Designing a helical minibinder against TsaE

The binding site on TsaE, the tRNA threonylcarbamoyladenosine biosynthesis protein of Lautropia dentalis, posed a problem of mixed chemistry. Built mostly from loops, it presented basic, acidic, aliphatic and aromatic side chains together. A binder had to cover the greasy parts while compensating the polar groups for the water they lost. All structures and binding effects described here came from computation, not measurement.

Target sequence: MQHFHLADERQTGHWAEALAAALSTQDLGKQAFLITLRGDLGAGKTTLARALLRALGVKGRIKSPTYPLLESYNLPKFNIYHFDLYRFSSPDQWFDAGFDDIFAGAGLMLVEWPEQAEGALPGADLDLRLALTDDVEARQLEAHAHSAAGATCLTTLAKHLAAADAC

Starting binder sequence: SEEDEEFLRELEEIEREFEELIREMLEILRRLLRVIRRMEREGGSSEEIRILKSLYKSIGRVQRDVEDLLNMLMDVLDAIEERQ

Predicted complex (target, then binder):
């Protein structure tokens, strides 16, 4: 587990760029990488998710997948599946939508509100937890790696952030 | 078309207004949560805390509905842009 202080939205963007760079060393065309995002409403999960999608090269409008639960992005090297499970209410919805087939495949799975589908989700490679601080603009981020791929990603990300700070 | 470009500009302004509304609602949710947590630490009324938590959840549901409405607007914007 590592802790990061994100002073404002700009720092959230820089963190997302470092994560995107770390993910580029993974073969997401052939394997899955699951990121879960946790935190209260207003903690910045969607801001971070959108910043990550942009940093990975998603263009155009990024729609919040509140109603359909899922938005997919087809990039040249891999696909991204952005889930927002806030409205998720039943296991039948999960299987009827075919979501387990997505998680069995390759690509980046980015899941907001993973606690709503507890038991249906596979184990995350990286679990991100955003919390409010006393500073209205700042967020505290905890990153928990749960796999070798997650640990490598987190180490690489931390190196990218350290290099940027040294300027 | 010229008419489509004018519609696009007007709807894009509405899109920006929706985005700002969502940002403001999330800020309200954040501030409300901070007050609730402070009241819990400082011995605030249990009844008042319960009501504020209910308010937080209700505003949260409305905020998510506003995001759904913005998605609908984005669908229209995408359709207009595709015609151009």
């Amino acid at each position: 587990m590592q802790h990061f202080h994100l002073a404002d939205e700009r720092q959230t963007g820089h963190w997302a760029e470092a994560l995107a760079a770390a993910l580029s060393t993974q073969d997401l065309g052939k394997q899955a990488f699951l990121i879960t995002l946790r935190g209260d409403l207003g903690a910045g999960k969607t801001t971070l998710a959108r910043a990550l999608l942009r940093a990975l090269g998603v263009k155009g409008r990024i729609k919040s997948p509140t109603y359909p639960l899922l938005e997919s992005y087809n990039l040249p090297k891999f696909n991204i599946y952005h889930f927002d499970l806030y409205r998720f209410s039943s296991p039948d919805q999960w299987f009827d939508a075919g979501f387990d087939d997505i998680f069995a495949g390759a690509g980046l799975m980015l899941v907001e509100w993973p606690e709503q589908a507890e038991g249906a989700l596979p184990g995350a490679d990286l679990d991100l937890r955003l919390a409010l601080t006393d500073d209205v603009e700042a967020r505290q981020l905890e990153a928990h790696a749960h796999s070798a791929a997650g640990a490598t990603c987190l180490t690489t990300l931390a190196k990218h952030l350290a290099a940027a700070d040294a300027c | 078309s010229e008419e489509d470009e004018e519609f696009l500009r007007e709807l894009e302004e509405i899109e920006r207004e929706f985005e700002e509304l969502i940002r403001e609602m999330l800020e309200i949710l954040r501030r409300l949560l901070r007050v609730i947590r402070r009241m819990e630490r400082e011995g605030g009324s249990s009844e008042e805390i319960r009501i504020l938590k209910s308010l937080y959840k209700s505003i949260g549901r409305v905020q998510r509905d506003v995001e759904d409405l913005l998605n609908m607007l984005m669908d229209v914007l995408d359709a207009i842009e595709e015609r151009q």

The 84-residue binder met the site with two helices. Helix 1 ran past the target's Asp40 to Gly42 and Leu132 to Val136, while helix 2 lay along the target's Arg61 to Tyr67 and Asp84 to Arg87. Each trial was built on, and compared with, the best design so far, called the reference.

Trial 1. The edits were Arg30→Phe, Gly60→Trp and Asp68→Ile. On the target, Arg30 had touched Leu132 and Val136, Gly60 had grazed Leu41 and Tyr86, and Asp68 had bonded to Thr66 and Arg87. Predicted affinity decreased, and the starting design remained the reference. Phe30 lay against the target's Val136 and Arg139, and Trp60 reached its Leu41, Tyr86 and Trp113. Ile68, however, gave up a hydrogen bond and a salt bridge, which may have outweighed the added packing.

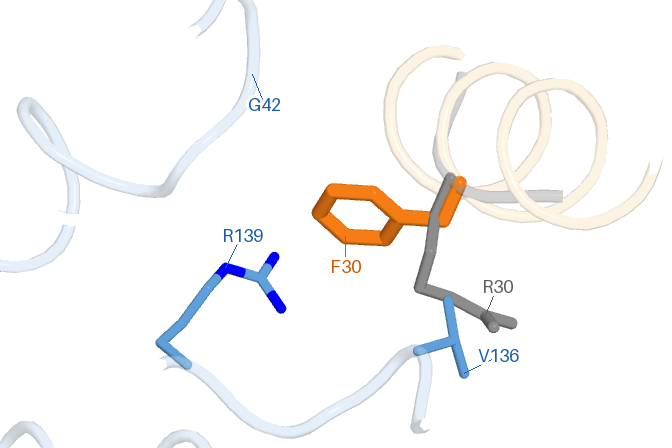
Arg30→Phe near the target's Val136 and Arg139, with the old binder laid onto the new pose, the old side chain gray, the new one orange and target residues blue. Throughout, dashed lines are the polar contacts of just the one model drawn; only those that persist from model to model count as bonds in the text.

Trial 2. Leu26→Asp replaced a residue resting on the target's Gly42, and Arg64→Leu one that paired with its Asp84 and touched Tyr86 and Arg87. The combination was computed to be favorable and became the reference. Asp26 only brushed Gly42, while Leu64 settled against the target's Thr66, Tyr86 and Arg87. Salt bridges from binder positions 64 and 65 disappeared, so the gain perhaps came from nonpolar packing and from removing a positive charge beside Arg87.

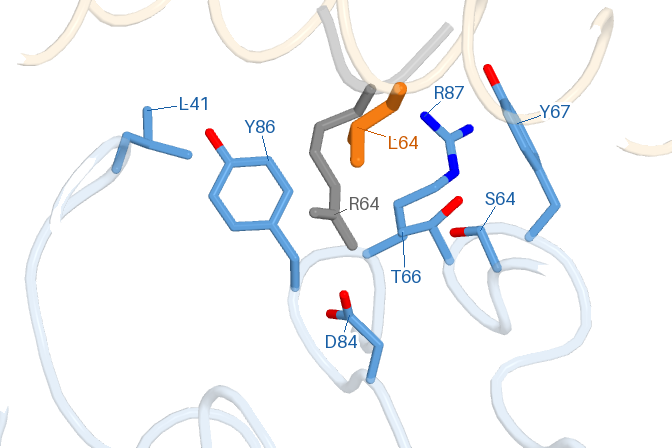
Arg64→Leu among the target's Thr66, Asp84, Tyr86 and Arg87.

Trial 3. Leu33→Arg, Tyr56→Asp and Glu67→His came together. Leu33 had leaned on the target's Asp40 and Leu132, Tyr56 had hydrogen-bonded to its Leu41 backbone, and Glu67 to its Ser64. The set was expected to reduce affinity sharply and was dropped. The binder could not be placed reliably, so there were no contacts to explain the loss.

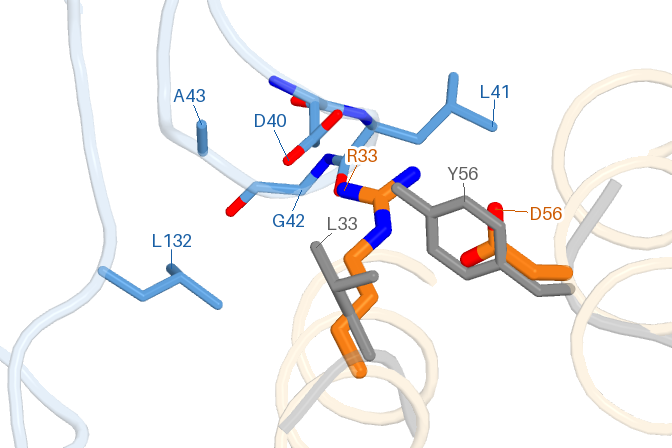
Leu33→Arg and Tyr56→Asp, laid onto the earlier design's pose, near the target's Asp40, Leu41 and Leu132.

Trial 4. Asp26→Tyr and Arg30→Trp put aromatic rings on helix 1, where Asp26 had skimmed the target's Gly42 and Arg30 had touched its Leu132 and Arg139 and hydrogen-bonded to the Val136 backbone. The pair was computed to be unfavorable and was not kept. Both rings made contact, but the backbone hydrogen bond was gone. Arginine may have suited this loop despite the like charge of Arg139 nearby.

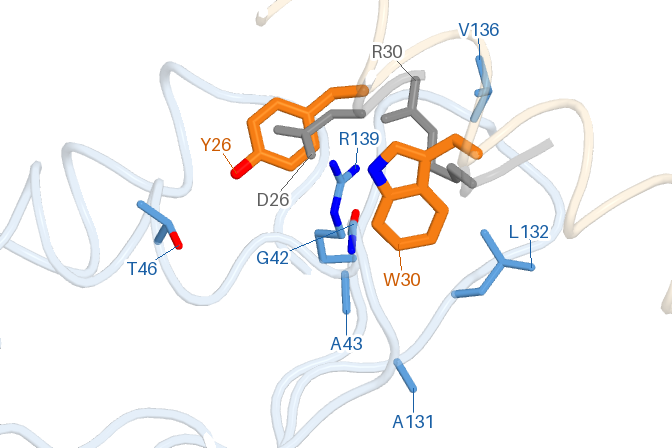
Arg30→Trp and Asp26→Tyr beside the target's Gly42, Leu132, Val136 and Arg139.

Trial 5. The edits were Asp26→Glu, Asn71→His and Leu77→Gln. Asp26 had sat near the target's Gly42, Asn71 had hydrogen-bonded to its Ser64 backbone, and Leu77 had covered its Arg61. Together they were expected to hurt, and the reference stood. Glu26 remained marginal, while His71 and Gln77 formed hydrogen bonds to the target's Glu71 and Arg61. These apparently did not repay the lost backbone bond and the contacts lost by binder Glu12 and Leu29.

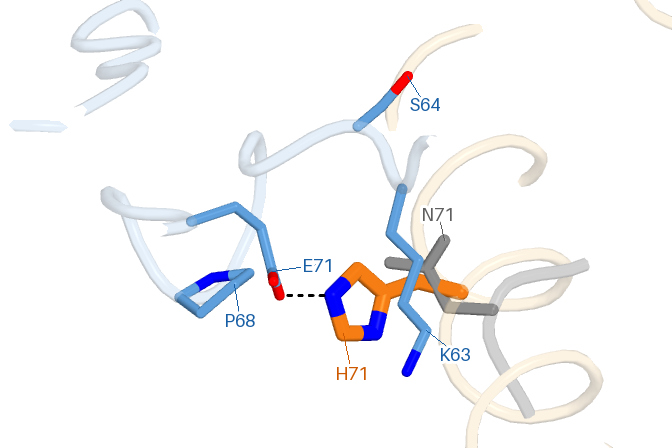
Asn71→His with the target's Lys63, Ser64 and Glu71.

Trial 6. Arg61→Ala shortened a binder residue with no lasting target contact, and Leu64→Tyr enlarged the one facing the target's Thr66, Tyr86 and Arg87. Predicted affinity increased greatly, and both edits were carried forward. Tyr64 still pressed against Thr66 and Tyr86 and added hydrogen bonds to the target's Asp84 and Trp113. A ring with a polar tip plausibly satisfied both sides of this pocket's chemistry. Binder Asp65 also regained its salt bridge to Arg87, perhaps helped by the removal of the binder's nearby arginine, so neither edit could take sole credit.

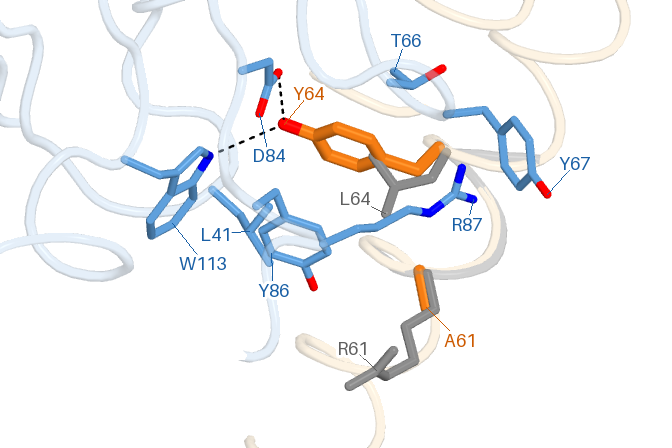
Leu64→Tyr and Arg61→Ala with the target's Thr66, Asp84, Tyr86, Arg87 and Trp113.

Trial 7. This trial combined Tyr56→Leu, Ala61→Gly and Glu81→Gln. Tyr56 had held the target's Leu41, Ala61 had grazed its Tyr86 and Arg87, and Glu81 had paired with its Arg61. The edits were expected to reduce affinity and were set aside. Leu56 hardly reached Leu41, and Gln81 made a hydrogen bond in place of a salt bridge. Gly61 gained a backbone bond to Arg87, probably too little compensation, especially as glycine tends to destabilize helices.

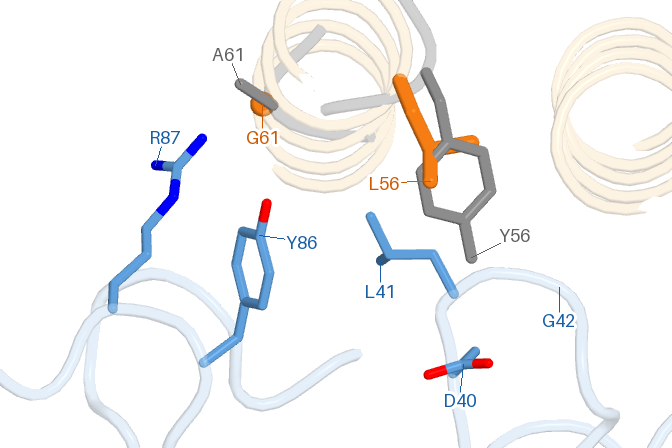
Tyr56→Leu and Ala61→Gly near the target's Leu41, Tyr86 and Arg87.

Trial 8. Tyr64→Asp changed the partner of the target's Asp84 and Trp113, while Met74→Trp changed a residue lying across its Arg61 and Lys63. The result was computed to be strongly unfavorable, leaving the reference in place. Trp74 kept the same neighbors. Asp64 found a salt bridge to the target's Arg87 but lost both hydrogen bonds, and its charge was probably unwelcome near Asp84.

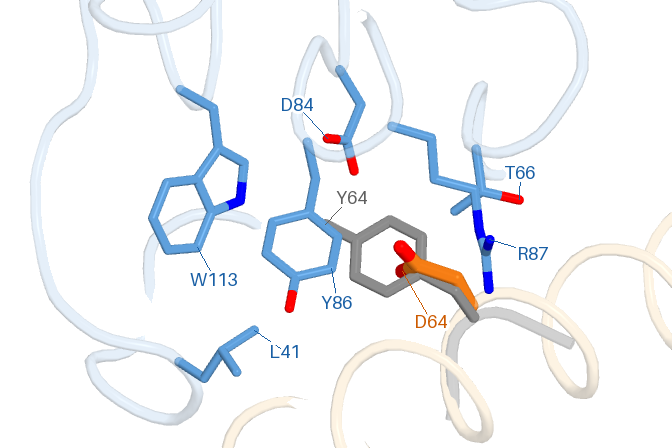
Tyr64→Asp among the target's Asp84, Tyr86, Arg87 and Trp113.

Trial 9. Asp68→Thr and Glu81→Arg replaced two acids that had formed salt bridges with the target's Arg87 and Arg61, respectively. Predicted affinity decreased steeply, and neither edit was retained. Thr68 preserved a hydrogen bond to the target's Thr66, but both bridges vanished, Arg81 found no stable partner, and the binder shifted. The likely cause was a poorer charge match with the target's arginines.

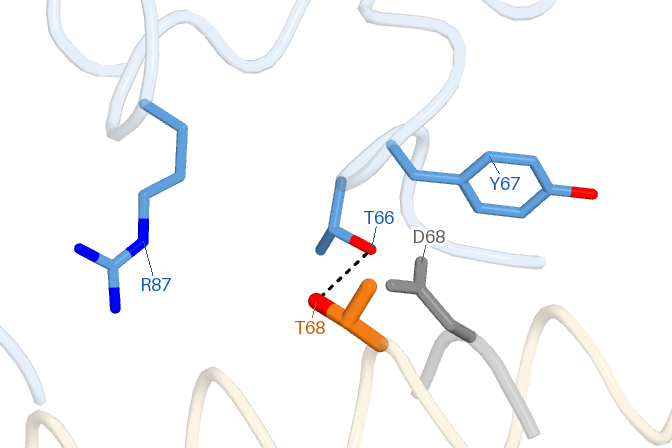
Asp68→Thr beside the target's Thr66, Tyr67 and Arg87.

Trial 10. The edits were Tyr64→Arg, Met74→Glu and Glu81→Ile. Tyr64 had occupied the pocket at the target's Asp84, and the other two had contacted its Arg61. The combination was expected to hurt badly and was discarded. No trustworthy model of the complex emerged, leaving the structural cause unknown.

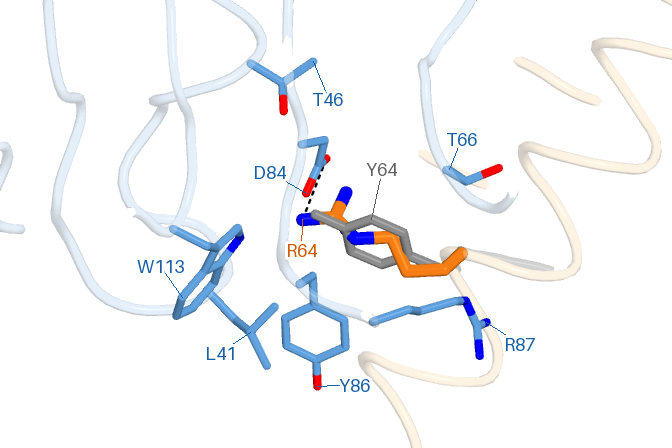
Tyr64→Arg with the target's Thr66, Asp84, Tyr86 and Trp113.

Trial 11. Met74→Glu and Leu77→Met altered two residues resting on the target's Arg61, with Met74 also touching its Lys63. They were computed to be unfavorable, and the reference was unchanged. Both replacements kept those contacts, yet Glu74 made no salt bridge. Binder Glu12 lost its bridge to Arg61 and binder Asn71 its contact with Lys63. This spot may favor nonpolar cover for the hydrocarbon stems of those basic side chains.

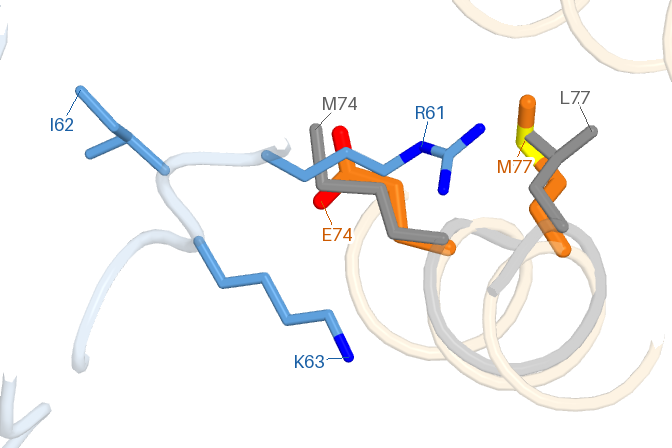
Met74→Glu and Leu77→Met along the target's Arg61, Ile62 and Lys63.

Trial 12. Tyr56→Leu and Tyr64→Leu exchanged two tyrosines, the first hydrogen-bonded to the target's Leu41 backbone and the second to its Asp84 and Trp113. Predicted affinity decreased by a wide margin, so both tyrosines stayed. Leu64 still met the target's Thr66 and Tyr86, and Leu56 just reached Leu41, but neither could supply the hydrogen bonds. The milder loss in trial 7, which also contained Tyr56→Leu, suggested a substantial role for Tyr64.

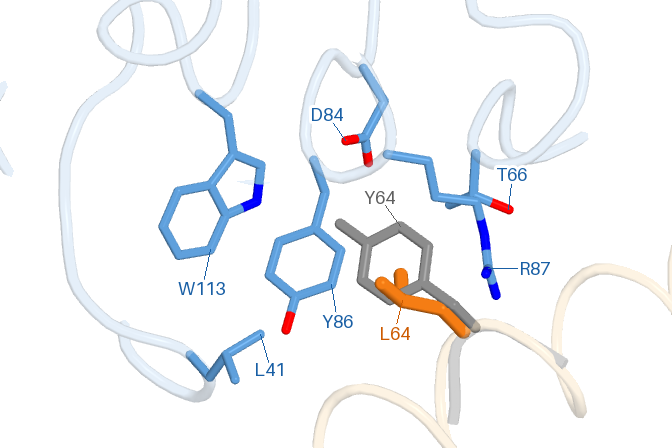
Tyr64→Leu among the target's Thr66, Asp84, Tyr86 and Trp113.

Trial 13. Arg37→Met, Ala61→Trp and Asn71→Ser were made together. Arg37 had paired with the target's Asp40, Ala61 had brushed its Tyr86 and Arg87, and Asn71 had bonded to its Ser64 backbone. The set was expected to reduce affinity and was not adopted. Trp61 made fuller contact with Tyr86 and Arg87, but Met37 disengaged and Ser71 scarcely reached the target. Two lost polar links seemingly cost more than the ring added.

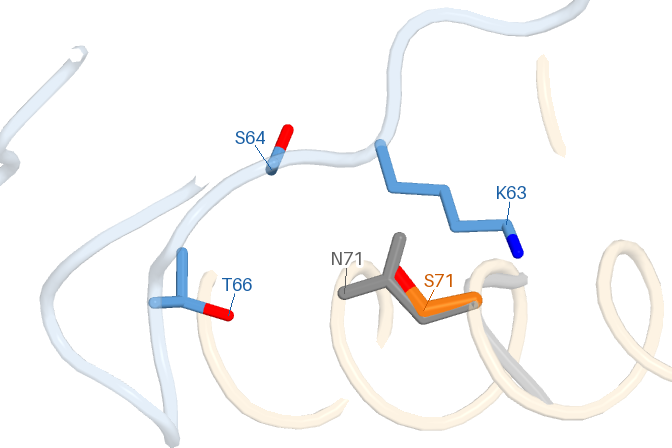
Asn71→Ser near the target's Lys63, Ser64 and Thr66.

Trial 14. Leu33→Ile and Arg37→Ile changed two neighbors of the target's Asp40, the first also touching its Leu132 and the second forming a salt bridge. The pair was expected to hurt and was dropped. Ile33 made only glancing contact and Ile37 none that lasted. Isoleucine branches close to the backbone, so it probably lacked the reach of either original residue, as well as arginine's charge.

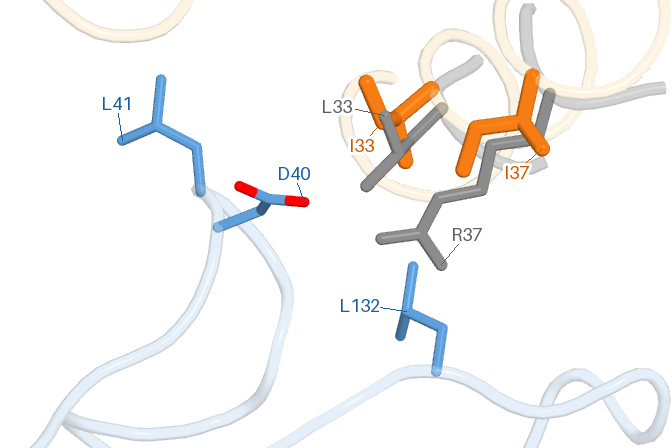
Leu33→Ile and Arg37→Ile beside the target's Asp40, Leu41 and Leu132.

Trial 15. The edits were Glu27→Leu, Arg34→Ile and Glu67→Met. Glu27 had lacked a regular partner, Arg34 had touched the target's Val136 and bonded to its Asp134 backbone, and Glu67 had bonded to its Ser64. They were expected to enhance affinity, and all three entered the reference. Leu27 and Ile34 both met Val136, while Met67 lay against the target's Ser64 and Thr66. Two hydrogen bonds were lost, so nonpolar burial was the likely benefit, though no edit was tested alone.

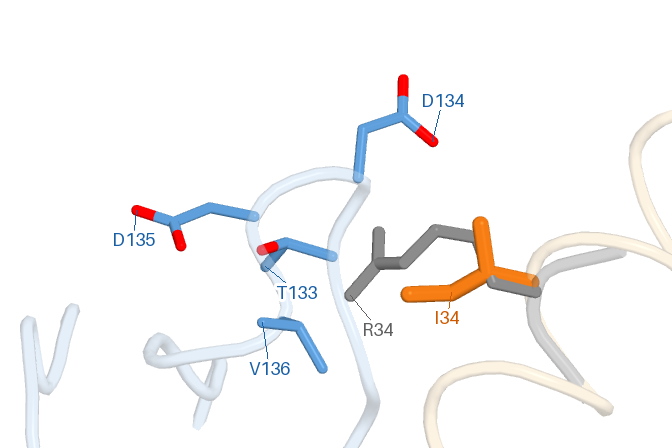
Arg34→Ile beside the target's Thr133 to Val136.

Trial 16. Arg31→Glu reversed a charge at the edge of the target's Val136, and Tyr56→Glu replaced the ring on its Leu41. Predicted affinity decreased, and the reference held. Glu31 stayed peripheral, while Glu56 lost the backbone hydrogen bond and most of the packing. As with leucine earlier, the replacement seemed unable to do tyrosine's two jobs.

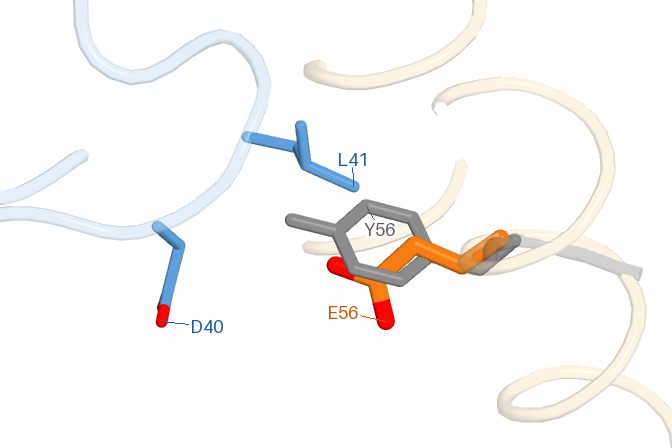
Tyr56→Glu near the target's Asp40 and Leu41.

Trial 17. Leu33→Phe enlarged a residue touching the target's Asp40 and Leu132, and Tyr64→Arg replaced the partner of its Asp84 and Trp113. The edits were computed to be unfavorable and were not kept. Phe33 touched only Leu132, and binder Leu27, Leu29 and Arg37 lost contacts, possibly because the ring displaced helix 1. Arg64 formed a salt bridge with Asp84 but did not engage Trp113, which may also have contributed.

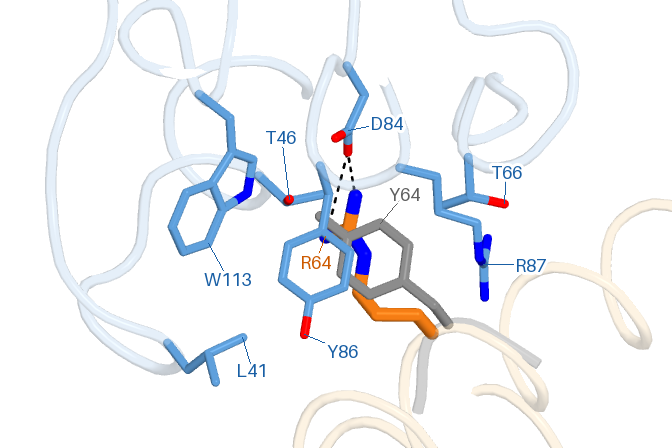
Tyr64→Arg amid the target's Asp84, Tyr86, Arg87 and Trp113.

The best design was the reference from trial 15, carrying Leu26→Asp, Glu27→Leu, Arg34→Ile, Arg61→Ala, Arg64→Tyr and Glu67→Met. It was computed to be far more favorable than the start, and its interface was predicted with confidence.

Final binder sequence: SEEDEEFLRELEEIEREFEELIREMDLILRRLLIVIRRMEREGGSSEEIRILKSLYKSIGAVQYDVMDLLNMLMDVLDAIEERQ

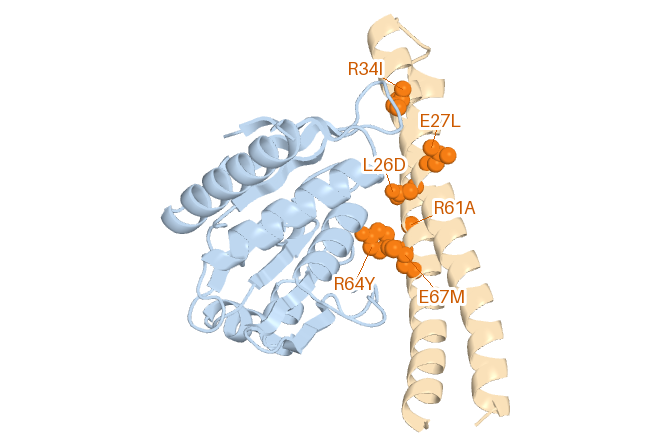
The final complex, with the target pale blue, the binder pale orange and side chains that differ from the start as orange spheres.

The predictions favored a binder that matched this site patch by patch, although edits always came in groups and the role of each position was therefore inferred. The clearest preference was for tyrosine at binder position 64, packing against the target's Thr66 and Tyr86 while bonding to Asp84 and Trp113, with a small alanine nearby at binder position 61. A second tyrosine at 56 suited the target's Leu41. Aliphatic side chains at 27 and 34 suited its Val136, as did methionine at 67 its Ser64 and Thr66, and leucine at 33 its Leu132.

Around these, the models favored binder Asp65 and Asp68 facing the target's Arg87, and binder Glu12, Glu15, Asp75, Asp78 and Glu81 around its Arg61 and Lys63, with Met74 and Leu77 providing nonpolar cover. They also favored keeping binder Arg37 for the target's Asp40, and Arg30 and Asn71 for hydrogen bonds to its backbone. The changes to avoid, by these predictions, were replacing either tyrosine, removing the acids that paired with target arginines, and adding bulky rings at the expense of existing polar contacts.